How can a nanobody cover a surface where charged, polar and greasy groups sit side by side, and make up for the water it displaces? That is the problem posed by a patch of strand, loop and helix on the TonB C-terminal domain-containing protein from Komagataeibacter nataicola. All structures here are computed, so every effect on binding is a prediction, not a measurement.

Target sequence: MKLNHPIGAALLLAVTGWASLARTAIAGDLQTYIQVTVTSPYGPAFNRKIANAINKVTYYPLESSRHGEQGIASVHVVVRNSDGVVTSHRLTRATGFYYLDVQSCLAASRYIHLPTNPRLTTDYYTADVDFHYLMARTP

Starting nanobody: QVQLQESGGGLVQAGGSLRLSCAASGSISGSDIMGWYRQAPGKQREFVAISISEYKYYAGSVKGRFTISRDNAKNTVYLQMNSLEPEDTAVYYCNVLTRRGGYWGQGTQVTVSA

A model of the two together, with the target as the first chain:
């Protein structure tokens, strides 16, 4: 899906109907927010380590912010515990927006090594990563 | 390293169909992100279709006319293009995103005559 205009900017330009020059009401800027959360059986401290690592490489794609795209993406990852390499990933919940879903998969799997857990005896661990993409006006 | 070779482009009349193929010469997995982009003269390269896991995404201008598919046994992704319009004229590029990086093909020309 591709939109040619930011809806807010176009709407603001068409606000008033008197005087020789139209005036537009100024609304607050539309801001982007991302929350990364992780679910795994290994406890909240380890889940926060994973989420923090992924958050460092997560960004709101510019094309998505320009078109008001929002939603939740979920990525299931399989991680080699020896070095934090993601050996498998799967998008299990899509926002339905190309840029958001690609960014979620890349952030979860390809740009970083995830934390290792020295208390695990298994060669691999799994986690579910949720990306919450939100936009709201600032007051 | 992954090398990509597109094929199946050519000249076709409006309303016609073409099927593009992109064969990968390196190791790719079923979870790798594969897709098609295009660049018309004087325009920026734009997204056409992409496959992520079980999900498929299409640009609005091609939705309903184009279908992406893949054959993992052959390391090949396809773009079936139906109801072609002159505005579909472009160089079409295959793209694969793996955990080690992104790869582009050299492109294949599609020309749709009125």
């Amino acid at each position: 899906m591709k939109l040619n205009h930011p809806i807010g900017a176009a709407l603001l330009l068409a606000v008033t109907g008197w005087a020789s020059l139209a005036r537009t009401a100024i609304a607050g800027d539309l801001q982007t927010y991302i929350q990364v959360t992780v679910t795994s059986p290994y406890g909240p401290a380890f889940n926060r380590k994973i989420a923090n690592a992924i958050n460092k490489v997560t960004y709101y794609p510019l094309e998505s912010s320009r078109h008001g795209e929002q939603g939740i993406a979920s990525v299931h990852v399989v991680v080699r515990n020896s070095d934090g390499v993601v050996t498998s990933h799967r998008l299990t919940r899509a926002t339905g927006f190309y840029y958001l879903d690609v960014q979620s998969c890349l952030a979860a799997s390809r740009y970083i090594h995830l934390p290792t857990n020295p208390r695990l005896t298994t060669d691999y661990y799994t986690a579910d990563v949720d990306f919450h993409y939100l936009m709201a006006r600032t007051p | 390293q992954v090398q990509l070779q597109e094929s199946g482009g050519g000249l076709v009349q409006a309303g016609g169909s073409l099927r593009l193929s992109c064969a990968a010469s390196g190791s790719i997995s079923g979870s790798d992100i594969m897709g098609w982009y295009r660049q018309a003269p004087g325009k920026q390269r734009e997204f056409v279709a992409i496959s992520i896991s079980e999900y498929k995404y299409y640009a609005g201008s091609v939705k309903g006319r184009f279908t992406i598919s893949r054959d993992n046994a052959k390391n090949t992704v396809y773009l079936q293009m139906n109801s072609l319009e002159p505005e579909d004229t472009a160089v079409y590029y295959c793209n694969v995103l793996t955990r080690r990086g992104g790869y582009w093909g050299q492109g294949t020309q599609v020309t749709v005559s009125a």

Numbering runs sequentially along each chain, with no antibody scheme. Each round mutates the parent, the best design so far.

Round 1 makes p.Gly101Ala in CDR3. The starting design has no reliable pose, so its glycine has no assignable contacts. The variant is a poorer predicted binder. It too lacks a settled pose, leaving no contacts to explain the difference.

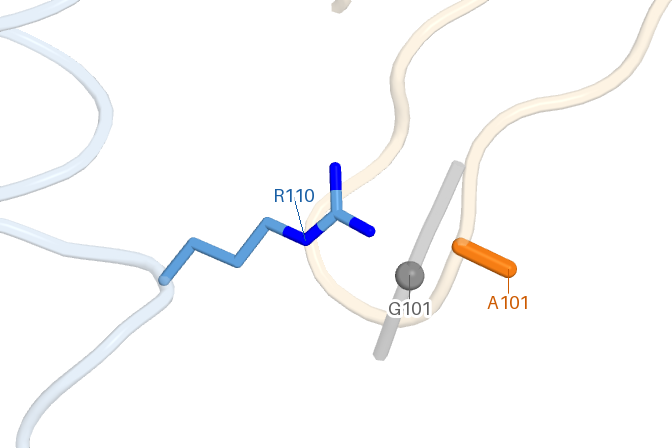
The p.Gly101Ala site, with the old residue in gray, the new one in orange and target Arg110 in blue. In every panel, a dashed line is a polar contact in that particular model; the discussion ignores those that don't recur across predictions.

Round 2 combines p.Tyr55Met in CDR2 with p.Leu97Tyr in CDR3, neither with defined partners. Predicted binding is poorer, and the starting design stays. The placement remains uncertain, and the two effects cannot be separated.

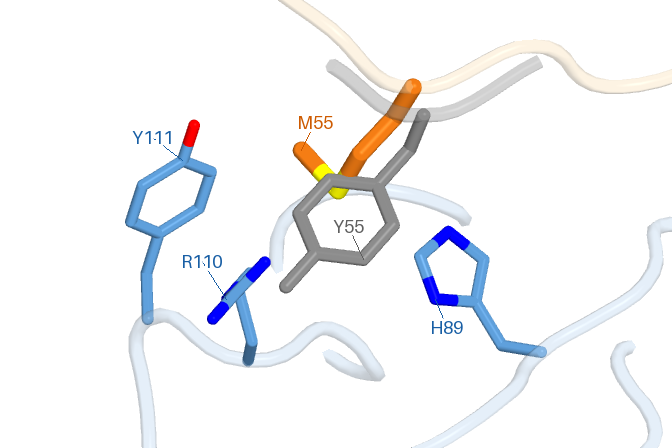
The p.Tyr55Met site, with the old binder laid onto the new pose beside target His89, Arg110 and Tyr111.

Round 3 introduces p.Ser31Asp in CDR1, where the serine likewise has no defined contacts. This is a better predicted binder and becomes the parent. A credible pose emerges, with Asp31 hydrogen bonding to target Ser88, resting against His89 and forming backbone-mediated hydrogen bonds with that histidine. The carboxylate, a good acceptor, probably helps anchor CDR1 to the target strand.

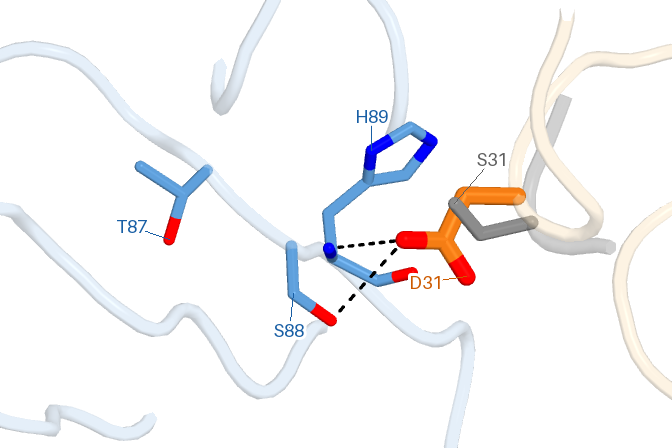
The p.Ser31Asp mutation beside target Thr87, Ser88 and His89.

Round 4 pairs p.Asp31Thr, at that strand contact, with p.Tyr57Lys in CDR2. Binder Tyr57 lies against target Gly96, Phe97, Tyr98 and Asp101, hydrogen bonding to the last. The pair gives a much poorer predicted binder and is dropped. No dependable pose survives. Threonine lacks the carboxylate and lysine the broad ring, and either loss could be responsible.

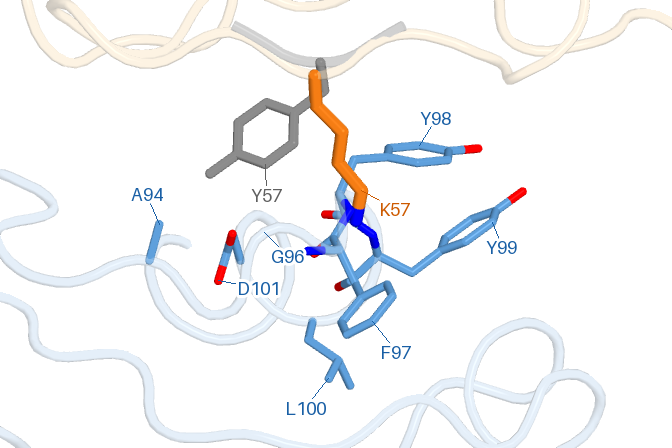
The p.Tyr57Lys site, overlaid on the parent's pose near target Gly96, Phe97, Tyr98 and Asp101.

Round 5 tests p.Ser53Tyr with p.Gly101Asp. In CDR2, Ser53 touches target Leu91 and hydrogen bonds to its backbone, while binder Gly101 grazes target Arg110. Predicted binding is far poorer, so the parent stands. The variant cannot be placed reliably. A bulky ring may not fit where serine meets the backbone, though the aspartate could also disturb CDR3.

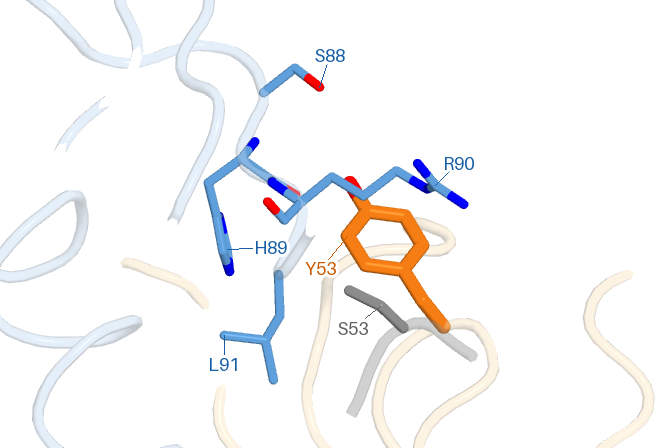
The p.Ser53Tyr site, overlaid on the parent's pose along target Ser88 to Leu91.

Round 6 makes p.Gly102Asp at another CDR3 glycine that only brushes target Arg110. The result, a better predicted binder, is carried forward. Asp102 forms a salt bridge with Arg110, and the backbone of binder Gly101 gains a hydrogen bond to the same residue. Charge pairing likely secures the loop against this helix.

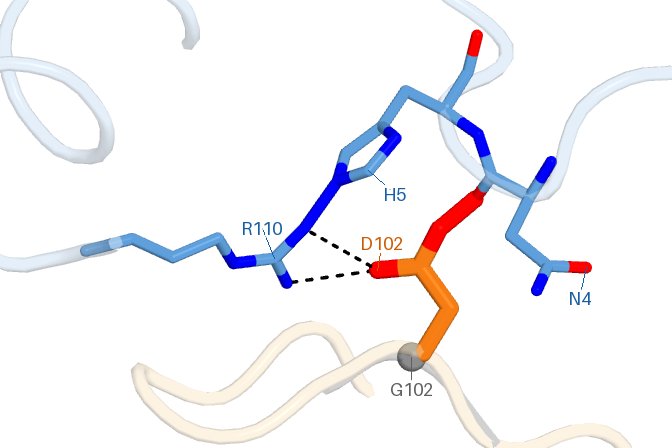
The p.Gly102Asp site, with the old binder laid onto the new pose near target Asn4, His5 and Arg110.

Round 7 changes two CDR2 rings through p.Tyr55His and p.Tyr57His. Tyr55 covers target Leu91 and Ala94 and hydrogen bonds to the Thr92 backbone, while Tyr57 holds the patch around target Phe97 and Asp101. The double mutant is a far poorer predicted binder and is discarded. Its pose is unresolved, perhaps because the shorter, more polar histidines match neither tyrosine's surface nor its hydroxyl's reach.

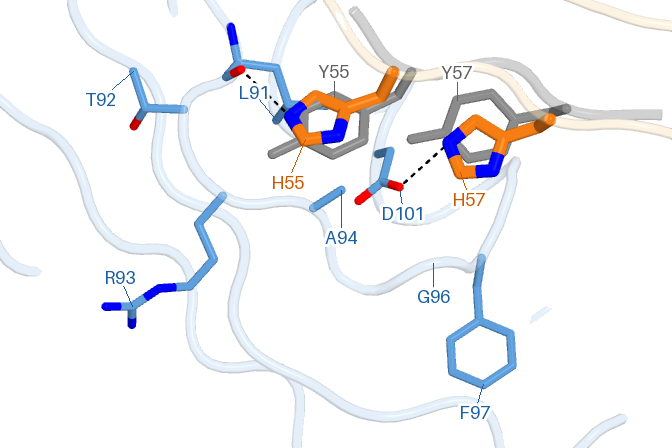
The p.Tyr55His and p.Tyr57His mutations near target Leu91, Thr92, Ala94, Phe97 and Asp101.

In round 8, p.Ser53Ala replaces the serine bonded to the target Leu91 backbone. Alanine makes a poorer predicted binder and is not kept. It only skims target Arg90, and the pose shifts: binder Asp31 gains a salt bridge to Arg90 but gives up hydrogen bonds to Ser88 and the His89 backbone. The serine hydroxyl seems to keep the nanobody aligned along the strand.

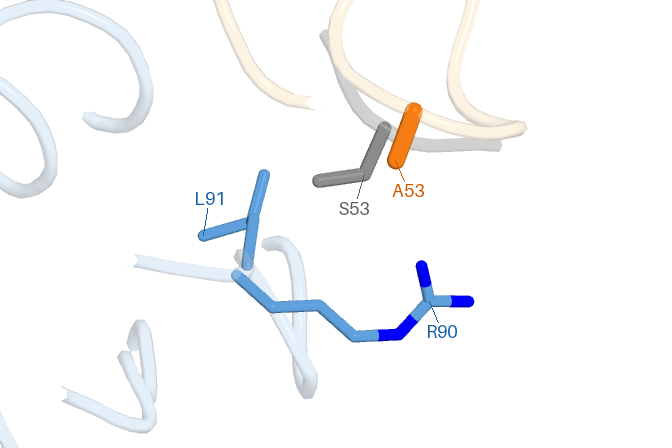
The p.Ser53Ala mutation beside target Arg90 and Leu91.

Round 9 joins p.Ser53Asp to p.Gly101Ala. The serine bonds to target Leu91, and the glycine's backbone to target Arg110. Together they yield a better predicted binder, the new parent. Both bonds persist, Asp53 leans on target Arg90, and binder Arg99 gains contacts with target Thr87 and His89, although Asp31 loses its bond to Ser88. Aspartate plausibly suits this spot by staying polar beside a positive neighbor. The alanine was unfavorable in round 1, but in a different parent, so credit remains unassigned.

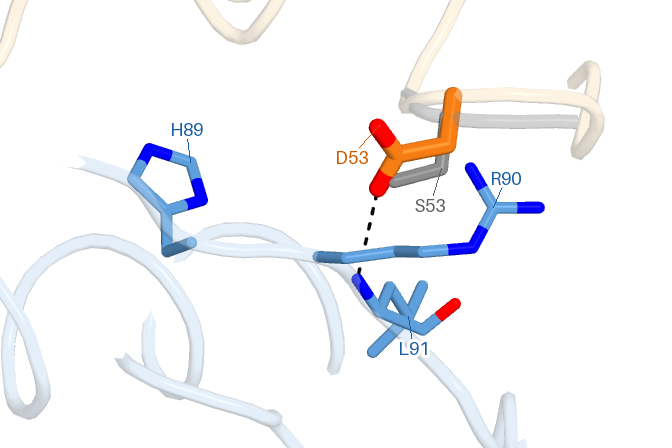
The p.Ser53Asp mutation beside target His89, Arg90 and Leu91.

Round 10 brings p.Ile50Met and p.Lys56Leu into CDR2. Ile50 sits against target Tyr98, whereas Lys56 has no consistent partner. Predicted binding is better, and both mutations are retained. Met50 reaches target Val102 as well as Tyr98, Leu56 still has no lasting contact, and the binder's Asp31 backbone loses its bond to His89. Flexible methionine may fit the hydrophobic helix face more fully, but its effect is not isolated.

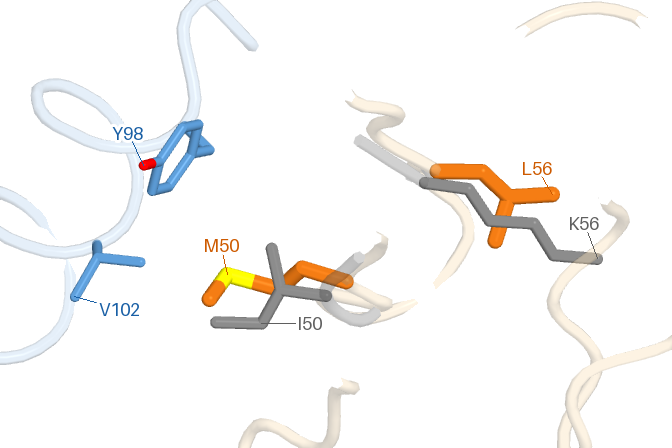
The p.Ile50Met and p.Lys56Leu mutations with target Tyr98 and Val102.

Round 11 tries p.Ile33Leu in CDR1, where isoleucine lightly touches target Val102 and Cys105. The variant is a poorer predicted binder, so isoleucine stays. Leu33 packs against both residues, and gains elsewhere include a hydrogen bond from binder Tyr37 to target Tyr98, but binder Met50 loses Val102. Leucine may compete with methionine for space, though the contacts do not clearly explain the decline.

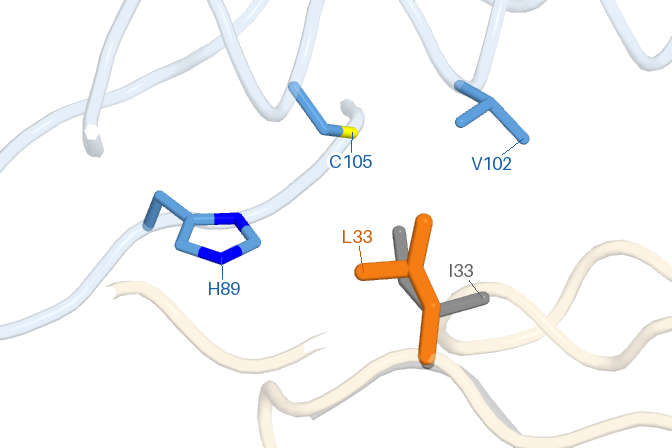
The p.Ile33Leu mutation near target His89, Val102 and Cys105.

Round 12 applies p.Tyr55Leu and p.Asp102Gln, replacing the ring over target Leu91 and Ala94 and the charge paired with Arg110. A much poorer predicted binder results and is set aside. It has no trustworthy pose, possibly because a hydrogen bond and a salt bridge disappear from separate loops at once.

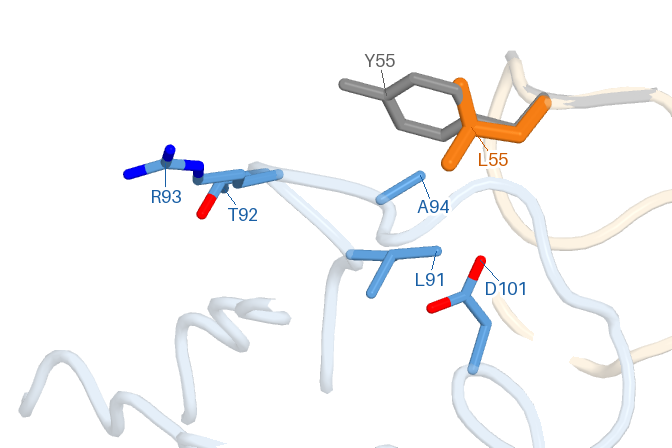
The p.Tyr55Leu site, overlaid on the parent's pose near target Leu91 to Ala94 and Asp101.

Round 13 makes p.Asp31Leu, where aspartate still rests on target His89 and bonds to its backbone. The parent remains the better predicted binder. Leu31 finds no stable contact, which fits a need for polar chemistry here, since a hydrocarbon side chain cannot accept that hydrogen bond.

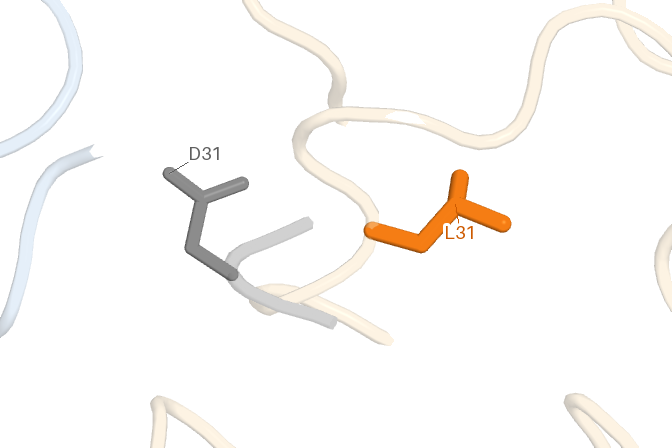
The p.Asp31Leu site, with the old binder laid onto the new pose and no target residue close enough to draw.

Round 14 couples p.Tyr55Leu with p.Arg100Pro. Tyr55 engages target Leu91, Thr92 and Ala94, while Arg100 in CDR3 just reaches target Arg110. Predicted binding is far poorer, and neither mutation is kept. Leu55 only grazes Leu91 and Ala94, Pro100 has no regular partner, and bonding around target His89 rearranges. Lost tyrosine contacts and a proline-constrained loop could both contribute.

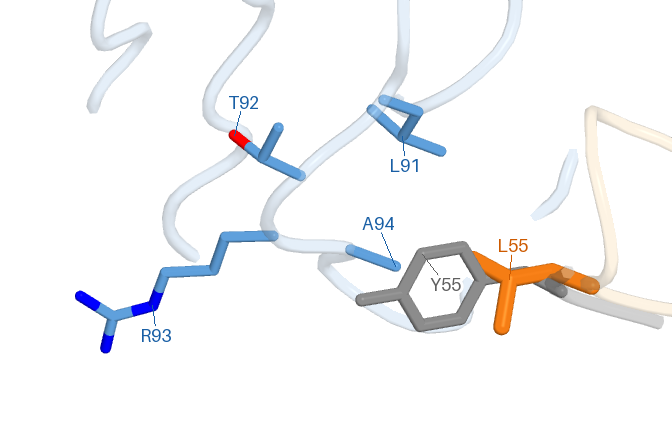
The p.Tyr55Leu mutation beside target Leu91, Thr92, Arg93 and Ala94.

Round 15 changes that same tyrosine alone, through p.Tyr55Ile. This is a poorer predicted binder, leaving the parent in place. Isoleucine preserves packing with target Leu91 and Ala94 but cannot bond to the Thr92 backbone, and binder Glu54 loses its salt bridge to target Arg90. Hydrophobic contact alone apparently does not replace a ring tipped with a hydroxyl.

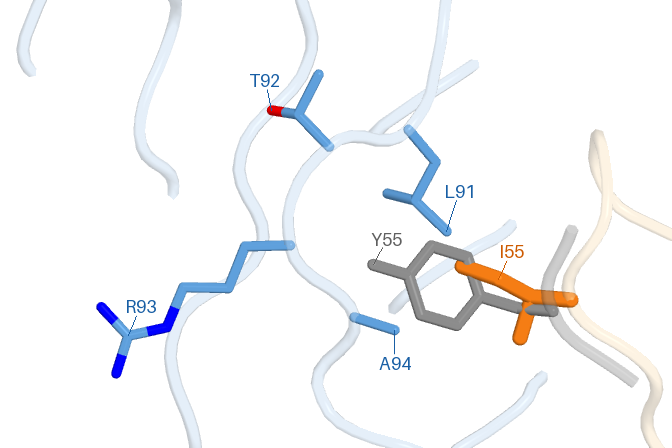
The p.Tyr55Ile mutation beside target Leu91, Thr92, Arg93 and Ala94.

The best design comes from round 10 and is a far better predicted binder than the start. It carries p.Ser31Asp, p.Ile50Met, p.Ser53Asp, p.Lys56Leu, p.Gly101Ala and p.Gly102Asp.

Final sequence: QVQLQESGGGLVQAGGSLRLSCAASGSISGDDIMGWYRQAPGKQREFVAMSIDEYLYYAGSVKGRFTISRDNAKNTVYLQMNSLEPEDTAVYYCNVLTRRADYWGQGTQVTVSA

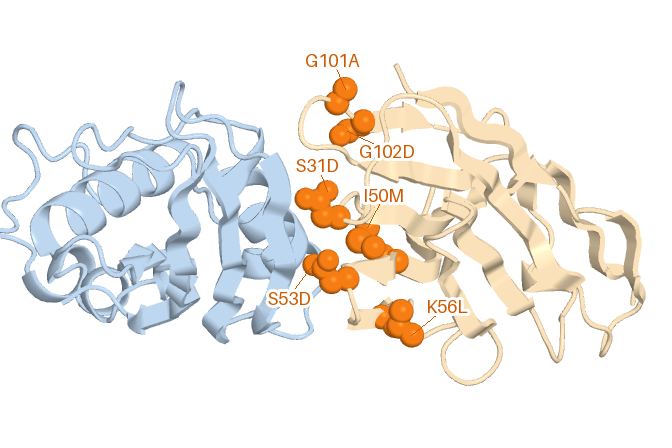
The final complex, with the target pale blue, the binder pale orange and side chains that differ from the start as orange spheres.

Along the target's strand, the predictions favor compact polar side chains: binder Asp31 at the His89 backbone and Asp53 at the Leu91 backbone, with Glu54 pairing with Arg90. They favor tyrosines at binder positions 55 and 57, which combine packing with hydrogen bonds to target Thr92 and Asp101, respectively. The helix face around target Tyr98 and Val102 takes hydrophobic groups, here binder Phe47, Met50 and Ile52. In CDR3, Asp102 and nearby backbone groups hold target Arg110, while Arg99 lies across target Thr87, His89 and Ser109.

The predictions disfavor replacing either tyrosine, putting nonpolar residues at binder positions 31 or 53, and swapping Ile33 for leucine. Tyrosine at 53, proline at 100, aspartate at 101 and glutamine at 102 are also suspect, although each appears only alongside another mutation.